# Designing a nanobody against a Pseudomonas YafO family toxin

The target is a type II toxin-antitoxin system YafO family toxin from Pseudomonas.

Target sequence: MSAVKVSDLFKESTGWYDFFIDFHDYKLCGDLPDLFGRDEELDLADMFHIHLAATEAVQAKWRAAKLQFRRTKDTDQPEDDFWLIYAYHLLRDEYLLLTILGPDAHSREQWGLICGICIRKL

Starting nanobody (VHH), numbered sequentially rather than by an antibody scheme: EVQLVESGGGLVQAGGSLRLSCAASGSISSIFITGWYRQAPGKQRVVVASIFSGGLTSYSNSVKGRFTISRDNAKNTVYLQMNSLKPEDTAVYYCWLLRLLIGRYWGQGTQVTVSS

The two are predicted to dock like this:
């Protein structure tokens, strides 16, 4: 049975518990919350990111889009660009919520932060 | 409604220091992240530093090791300590705040000028 764990770093974010509940429902129950957008593997193995709708304006746009894949950044609004970073350990069948990146999460400068906080043993 | 008031900008010689402040007032519940952007003449506004509500900080590569973002929750104020300033740090610096699931807010900006 899949499990969802949360890192100490992730718990430092406002709303982390609600993100955890939404992530649990999303992965284990198949529910897509308004908060979550495109979910893709990063160029780093076993690391993934989910685009986040951190404002009501972004959530409203994503409700209209219907498809999760289309729930991605607006190129004119990089300040609304946030990611939830998680890992999946295939052998343990476990998800680990690692951190939230942003604003401007697609910036190459944010990728150094991902590498520095990557936790694979949990 | 949220208002952001920036202060601390000015003219400084290269190698000098400045401390920017951004005081937030109004409806400031649910702060998710706050930070600083800057916009140099003729260039796009870019992120400088940010601090999440739980204390996690992030810096652009151009300022790492020289700038420090910090927060005083009692005063609802965020600071940017800028050390070892260079002429390329010359820009208008904007305070920025996001209330989770509500919206983002910008200050009016404060000019920082670093002379060689």
């Amino acid at each position: 049975m899949s499990a969802v764990k949360v890192s100490d770093l992730f718990k430092e974010s406002t709303g982390w518990y609600d993100f955890f509940i939404d992530f649990h429902d999303y992965k284990l129950c198949g529910d897509l919350p308004d908060l979550f957008g495109r979910d893709e593997e990063l160029d780093l193995a076993d690391m993934f990111h989910i685009h986040l709708a951190a404002t009501e304006a972004v959530q409203a746009k994503w409700r209209a889009a219907k498809l999760q894949f289309r729930r991605t950044k607006d190129t004119d609004q990089p300040e609304d660009d946030f990611w939830l970073i998680y890992a999946y350990h295939l052998l343990r069948d476990e998800y680990l919520l690692l951190t939230i990146l942003g604003p401007d999460a697609h910036s190459r400068e944010q990728w150094g932060l991902i590498c520095g906080i990557c936790i694979r043993k949990l | 409604e949220v208002q952001l008031v920036e202060s601390g900008g000015g003219l400084v010689q290269a190698g000098g220091s400045l401390r920017l402040s951004c005081a937030a007032s109004g409806s400031i519940s649910s702060i998710f992240i706050t930070g600083w952007y800057r916009q140099a003449p003729g260039k796009q506004r870019v992120v400088v530093a940010s601090i999440f509500s739980g204390g996690l900080t992030s810096y652009s590569n151009s300022v790492k090791g020289r700038f420090t973002i910090s927060r005083d929750n009692a005063k609802n104020t965020v600071y940017l300590q800028m050390n070892s300033l260079k002429p390329e740090d010359t820009a208008v610096y904007y305070c920025w705040l996001l209330r989770l699931l509500i919206g983002r807010y910008w200050g009016q900006g404060t000019q920082v000028t670093v002379s060689s």

All structures and binding outcomes here are computational predictions, not experimental measurements.

## 1. G54N

The first mutation gives G54, in the binder's CDR2, an amide side chain. The starting design cannot be placed reliably on the target, so the glycine's contacts are unknown.

Against the start, G54N is predicted to bind more strongly, and it becomes the incumbent, the best design so far. N54 rests against target E12 and hydrogen-bonds to target S13. A polar anchor that glycine cannot supply may help settle the loop.

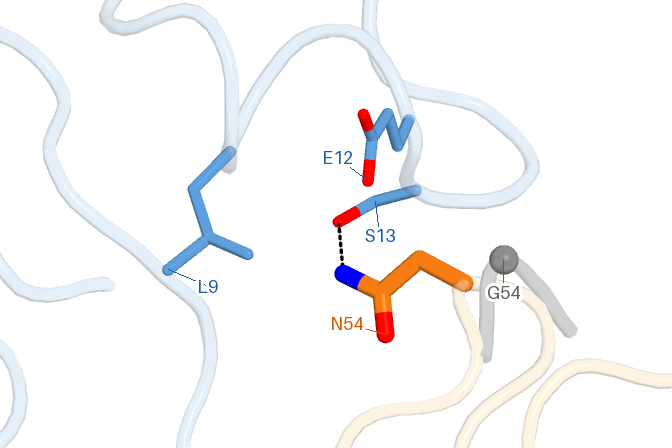
G54N beside target L9, E12 and S13, with the old residue in gray, the new side chain in orange and target residues in blue. Dashes in these pictures mark polar contacts in a single prediction; the discussion ignores those that don't recur across predictions.

## 2. F52L

Binder F52, in CDR2, lies across target I100, L101 and G102, where a strand runs into a loop. Leucine is also hydrophobic, but smaller and not flat.

With F52L applied, predicted binding is sharply reduced, and the incumbent stays. The mutant has no dependable pose. At this stage, the interface may rely on the broad ring to hold it in place.

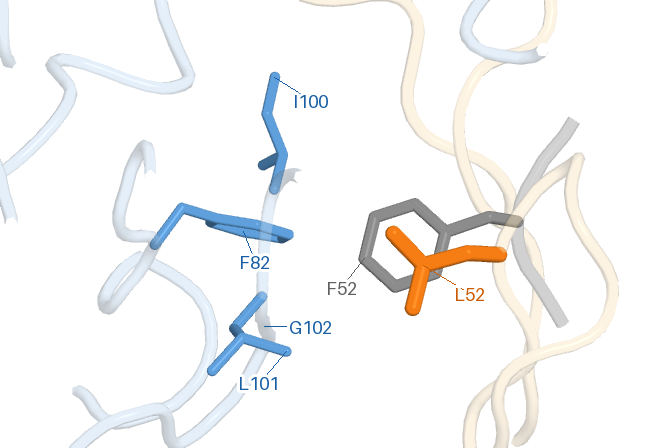
F52L with target F82, I100, L101 and G102.

## 3. L100S

In CDR3, binder L100 nestles against target T14, F19 and A54. Serine replaces its branched hydrocarbon with a short, polar side chain.

The L100S mutant is expected to lose much of its affinity and is dropped. It cannot be positioned with confidence, plausibly because serine is too small and polar to cover the nonpolar patch around target F19.

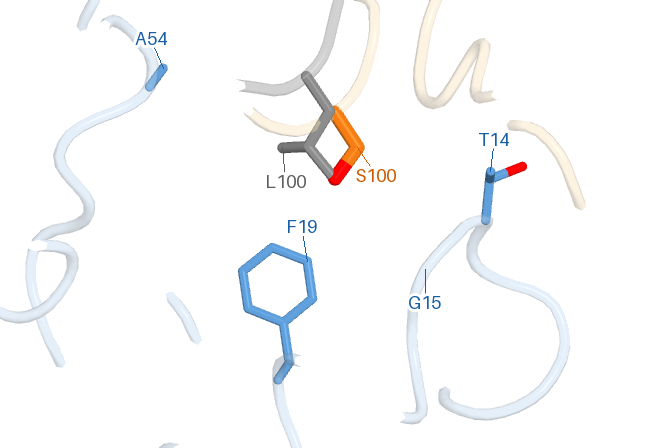
L100S with target T14, G15, F19 and A54.

## 4. F52L/L101G

F52L returns, paired with removal of the side chain of binder L101 in CDR3. In the incumbent, F52 covers target I100 through G102, and binder L101 shares a backbone hydrogen bond with target A54.

The predicted effect of F52L/L101G is favorable for binding, and both mutations are carried forward. Binder L52 keeps contact with target I100. The G101 backbone bonds to the backbone of target A53, A54 and E56, and to target Q59, while binder I31 gains packing against target F19 and I100.

Since F52L alone fares badly on the same background, L101G accounts for the rescue. Glycine's flexibility probably lets CDR3 fit the target's main chain more closely. Whether leucine is now preferable to phenylalanine remains untested.

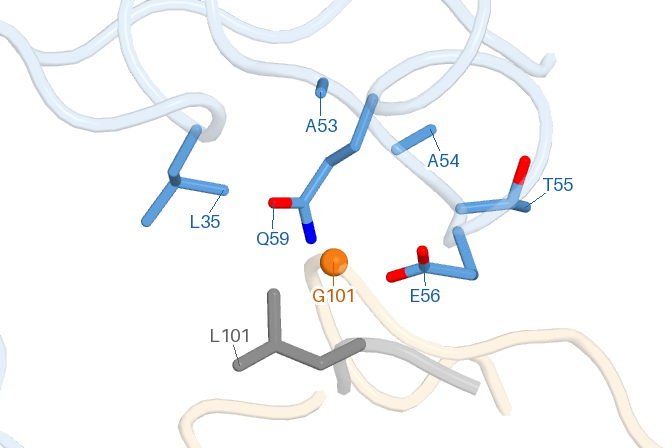
L101G with target L35, A53, A54, T55, E56 and Q59.

## 5. W96F

Binder W96, at the base of CDR3, leans on target P103. Phenylalanine offers a smaller aromatic ring.

Compared with the incumbent, W96F is roughly equivalent in predicted binding, and tryptophan is retained. F96 makes no lasting contact with the target, which suggests that this ring's contact with the proline contributes little here.

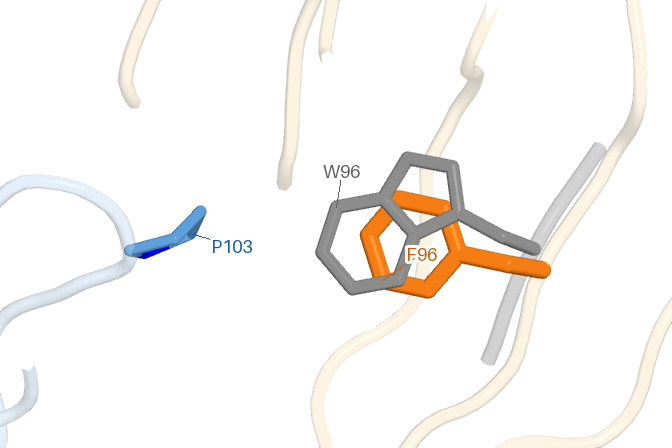
W96F beside target P103.

## 6. S50Y

Binder S50, in CDR2, only grazes target G102 and P103. Tyrosine keeps a hydroxyl but carries it on a large ring.

With S50Y in place, modelled binding is reduced, so serine stays. Y50 presses against target P103, but binder R104 loses its packing against target E79. The added bulk may make a local contact at the expense of the fit nearby.

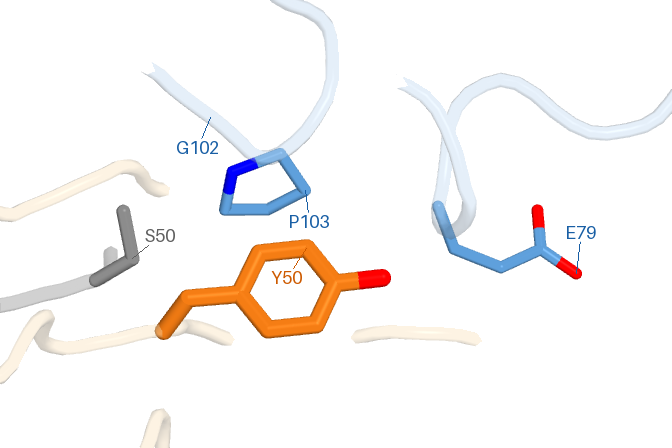
S50Y with target E79, G102 and P103.

## 7. I102P

Binder I102, in CDR3, forms a main-chain hydrogen bond with the backbone of target E56. Proline restricts the backbone and has no amide hydrogen to donate.

The I102P mutant is expected to keep about the incumbent's affinity and is not adopted. P102 has no persistent target contact. In CDR1, binder F32 picks up target F19 and A54 as I31 releases target F19 and I100, a rearrangement that may offset the lost bond.

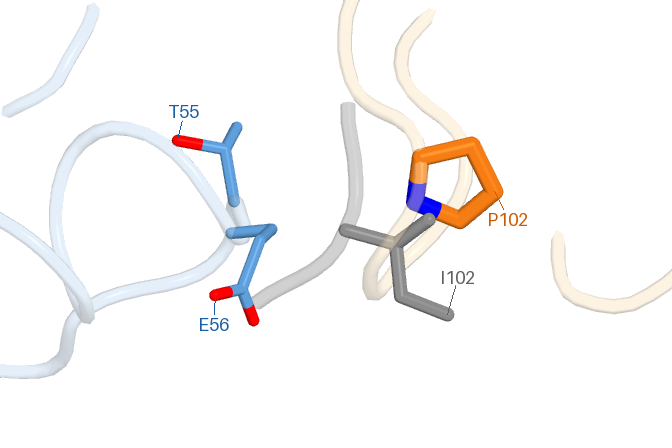
I102P with target T55 and E56.

## 8. L56N

Binder L56, in CDR2, sits against target L9 and T99. Asparagine is similar in size but polar.

The computed effect of L56N is strongly unfavorable for binding, and leucine is kept. N56 merely brushes target L101, while binder L100 shifts from target L52 to target I100. The likely cost is the loss of hydrophobic packing on a surface poorly suited to an amide.

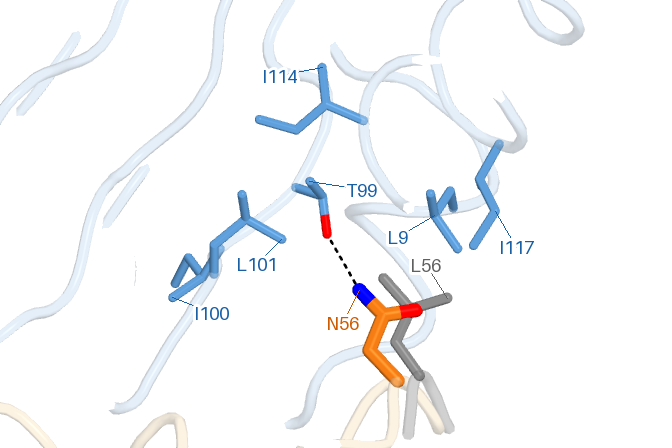
L56N with target L9, T99, I100, L101, I114 and I117.

## 9. R104K

Binder R104, in CDR3, forms a salt bridge with target D80, lies along target E79 and hydrogen-bonds to that residue's backbone. Lysine preserves the positive charge.

R104K and the incumbent are about equal in predicted binding, so arginine remains. K104 keeps the salt bridge but trades target E79 for T55, and the backbone of binder N61 gains a hydrogen bond to target E109. Arginine's particular hydrogen-bonding geometry appears dispensable.

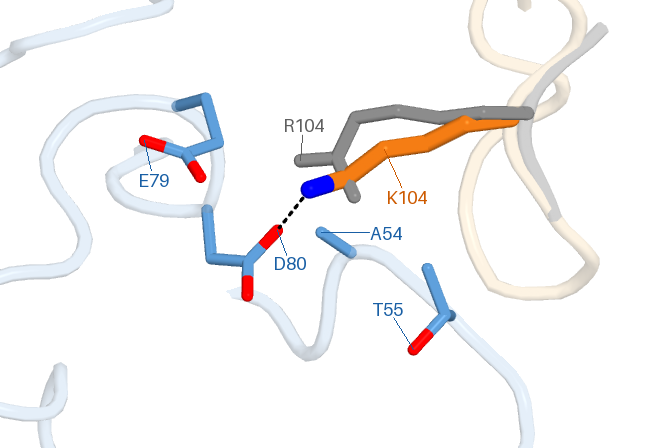
R104K with target A54, T55, E79 and D80.

## 10. G103T

Binder G103, in CDR3, makes only glancing contact with target A54 and T55. Threonine adds a side chain that branches close to the backbone.

With G103T applied, binding is predicted to weaken, and glycine stays. T103 hardly reaches target T55. New polar contacts appear elsewhere, including a salt bridge from binder R45 to target E79, but binder I31 loses its hold on target T14, F19 and I100. Threonine may restrict a loop shape that glycine adopts easily.

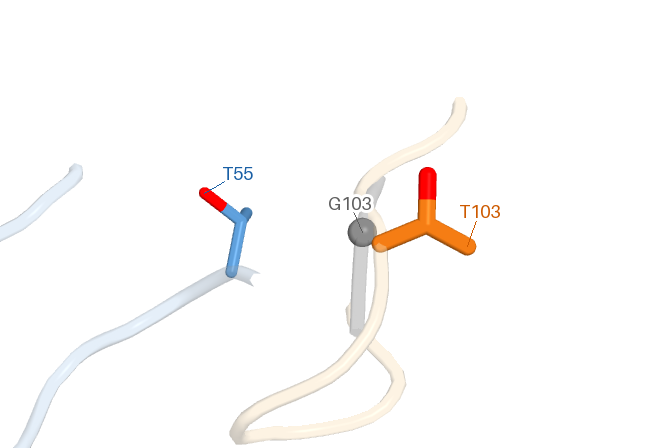
G103T beside target T55.

## 11. I33A

In CDR1, binder I33 meets the ring of target F82. Alanine trims it to a methyl group.

The I33A mutant is predicted to gain affinity and becomes the incumbent. A33 still reaches target F82. Binder F32 now settles against target F19 and A54, while I31 gives up target F19 and I100. Less bulk may let CDR1 seat better, although a similar shift accompanies I102P without benefit, so the contacts do not fully explain the gain.

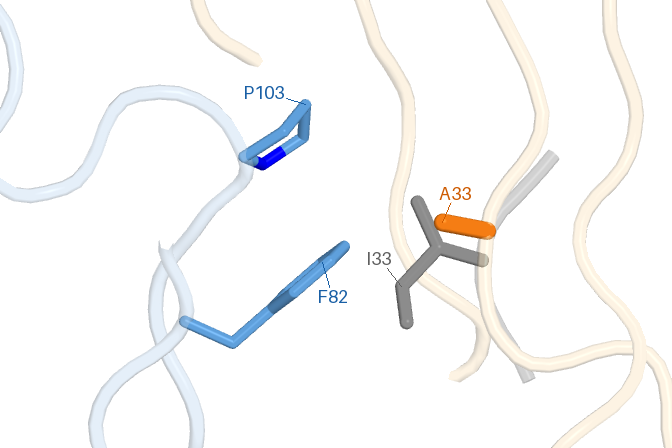
I33A with target F82 and P103.

## 12. Y59P/L98K

Binder Y59, in CDR2, lightly touches target E109, while L98, in CDR3, fits against target A54, T55 and F82. They become proline and lysine, respectively.

The pair's predicted effect on binding is highly unfavorable, and both mutations are discarded. No reliable pose emerges. Lysine may put a charge into a largely nonpolar site, and proline may distort the binder's backbone, but neither is tested alone, so the blame cannot be assigned.

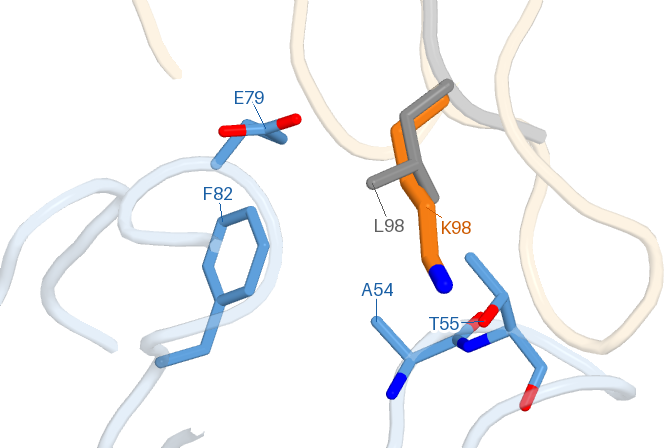
L98K with target A54, T55, E79 and F82, with the mutant laid onto the earlier design's pose.

## 13. S53E/I102V

Binder S53, in CDR2, rests on target T14 and hydrogen-bonds to its side chain and backbone. Binder I102 bonds to the backbone of target E56. The first becomes longer and acidic, the second slightly shorter.

Relative to the incumbent, S53E/I102V is predicted to bind far more weakly and is rejected. V102 preserves its backbone bond. E53 hydrogen-bonds to target S13 and T14, but binder N54 loses its bond to target S13, and binder I31 its bond to target T14. Glutamate may be displacing its neighbors, though the pair does not isolate its effect.

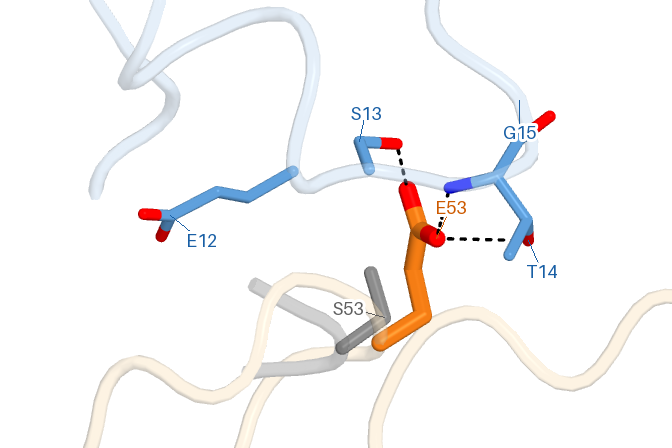
S53E with target E12, S13, T14 and G15.

## 14. I28V

Binder I28, in CDR1, has no consistent contact with the target. Valine shortens it by one carbon.

With I28V applied, predicted binding is essentially maintained, and the incumbent is unchanged. V28 also stays clear of the target, which probably explains why this conservative change matters so little.

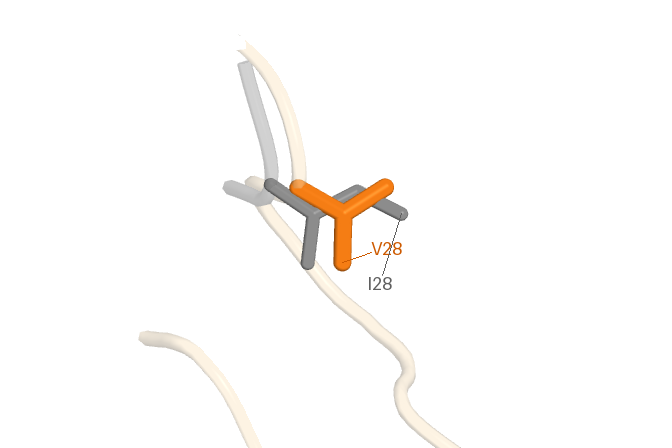
I28V, with no target residue near enough to be drawn.

## 15. S50Q/R104K

In the incumbent, binder S50 sits against target P103, while binder R104 lies along target E79 and pairs with D80. Here a longer glutamine replaces the serine, and lysine replaces the arginine.

The S50Q/R104K mutant is expected to lose a great deal of affinity and is set aside. Q50 still meets target P103 and K104 keeps the salt bridge, but binder F32 loses target F19 and A54, and binder L52 loses target F82. Crowding at position 50 is the likelier cause, given the result for S50Y and the neutrality of R104K alone, although both were tried on an earlier incumbent.

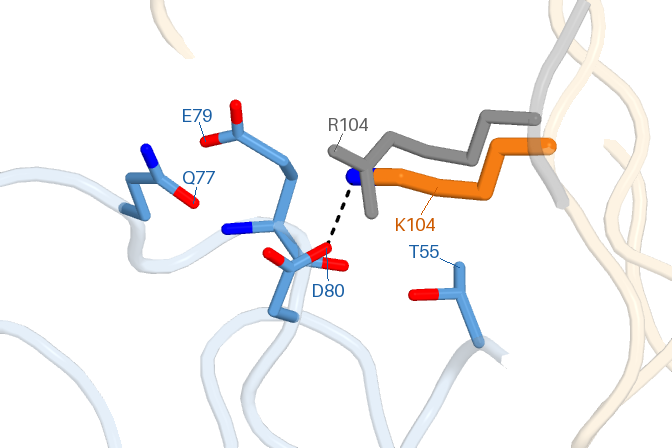
R104K with target T55, Q77, E79 and D80.

## 16. R104S

Serine removes both the length and the charge of binder R104, which contacts target E79 and forms the salt bridge with target D80.

The modelled effect of R104S is favorable for binding, making this mutant the incumbent. S104 only skims target T55 and E79. Binder Y37 now lies against target E79, which loses its salt bridge to binder R45. Binder N54 gains target L9, and binder F32 moves from target F19 and A54 to S13.

Exposed salt bridges often yield little once the costs of shedding water and immobilizing a long side chain are paid. A short residue may avoid those costs and let the framework approach.

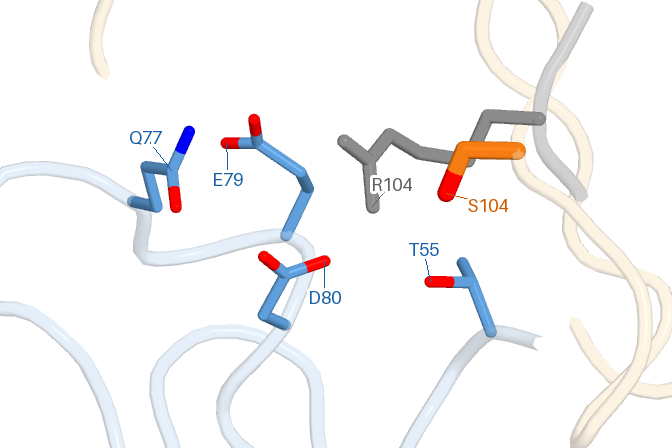
R104S with target T55, Q77, E79 and D80.

## 17. L98M

Binder L98 currently contacts target A54 and F82. Methionine is similarly hydrophobic, but unbranched and more flexible.

Set against the incumbent, L98M is about equivalent in predicted binding, so leucine stays. M98 keeps target F82 and exchanges A54 for T55, while binder F32 returns to target F19 and A54. The site seems to accept either shape of medium-sized nonpolar side chain.

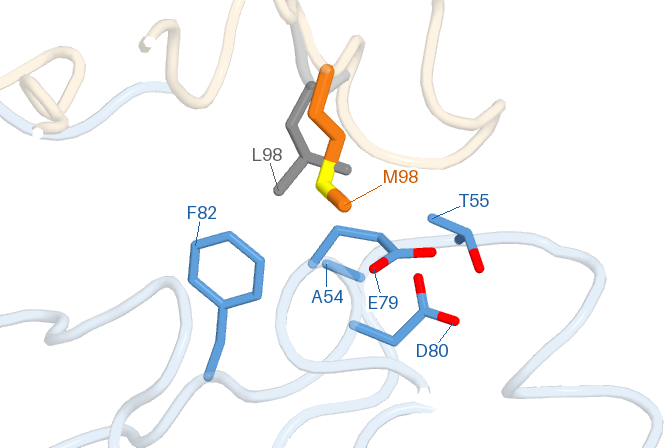
L98M with target A54, T55, E79, D80 and F82.

## 18. S104G

Binder S104 has only faint contact with target T55 and E79. Glycine removes its side chain altogether.

With S104G applied, computed binding holds roughly steady, and serine is retained. G104 just reaches target T55, and binder F32 loses target S13. The earlier benefit of serine therefore probably comes from removing the long, charged side chain rather than from adding a hydroxyl.

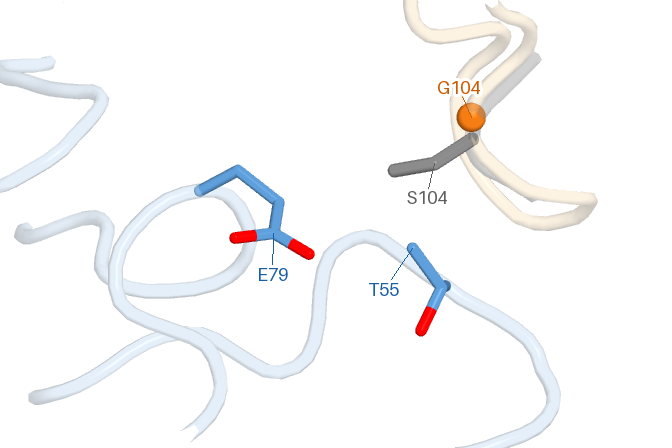
S104G with target T55 and E79.

## 19. S58P

Binder S58, in CDR2, hydrogen-bonds to Q110 on a target helix. Proline replaces the hydroxyl-bearing side chain with a rigid, nonpolar ring.

The S58P mutant is predicted to gain affinity and is kept. P58 gives up the hydrogen bond and rests against target L113. Binder F32 regains target F19 and A54, although binder L100 loses target I100 and binder G101 its bond to target Q59. Covering the leucine, perhaps with some stiffening of CDR2, seems to outweigh those losses.

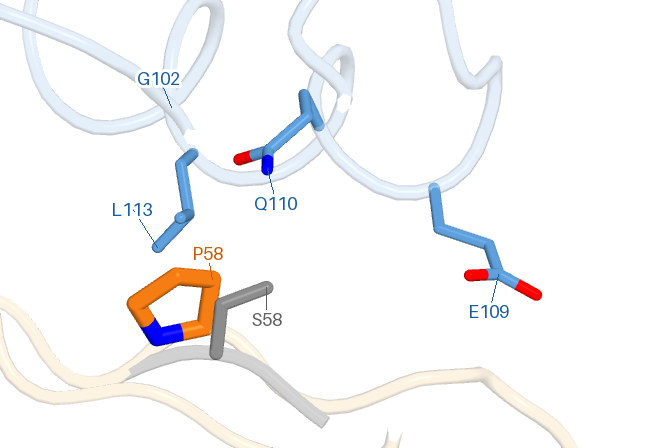
S58P with target G102, E109, Q110 and L113.

## The resulting design

The overall best design carries I33A/F52L/N54 in place of G54, together with S58P/L101G/R104S. It is predicted to bind far better than the start, and its interface is modelled with confidence.

Final sequence: EVQLVESGGGLVQAGGSLRLSCAASGSISSIFATGWYRQAPGKQRVVVASILSNGLTPYSNSVKGRFTISRDNAKNTVYLQMNSLKPEDTAVYYCWLLRLGIGSYWGQGTQVTVSS

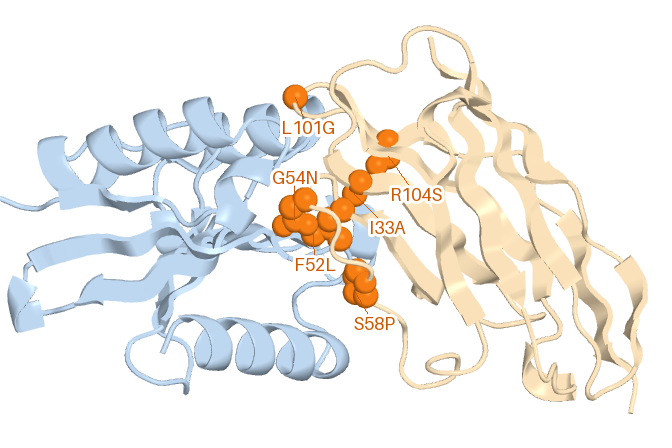
The whole final complex, with the target in pale blue, the binder in pale orange and side chains that differ from the start as orange spheres.

## What this target wants from a binder

The predictions favor a hydrophobic center. Binder F32, L98 and L100 together cover target F19, A54 and F82, while binder L52 lies along target I100 through G102. Methionine is tolerated at binder position 98, and proline at 58 extends the nonpolar contact to target L113. Leucine is much preferred to asparagine at 56, even though it is not among the final model's main contacts.

Around that center, the predictions favor compact polar residues and backbone pairing. Binder S53 and N54 engage target E12 through T14, and binder G101 and I102 bond to the main chain of target A54 and E56. Binder Y37, W96 and W106 gather around target E79, with no need for a positive charge at position 104.

Small side chains are favored at several binder positions: alanine at 33, serine at 50, glycine at 101 and 103, and serine or glycine at 104. The predictions argue against bulk at 50, polar replacements at 56 or 100, and F52L without L101G. They also disfavor Y59P/L98K and S53E/I102V, each judged only as a pair.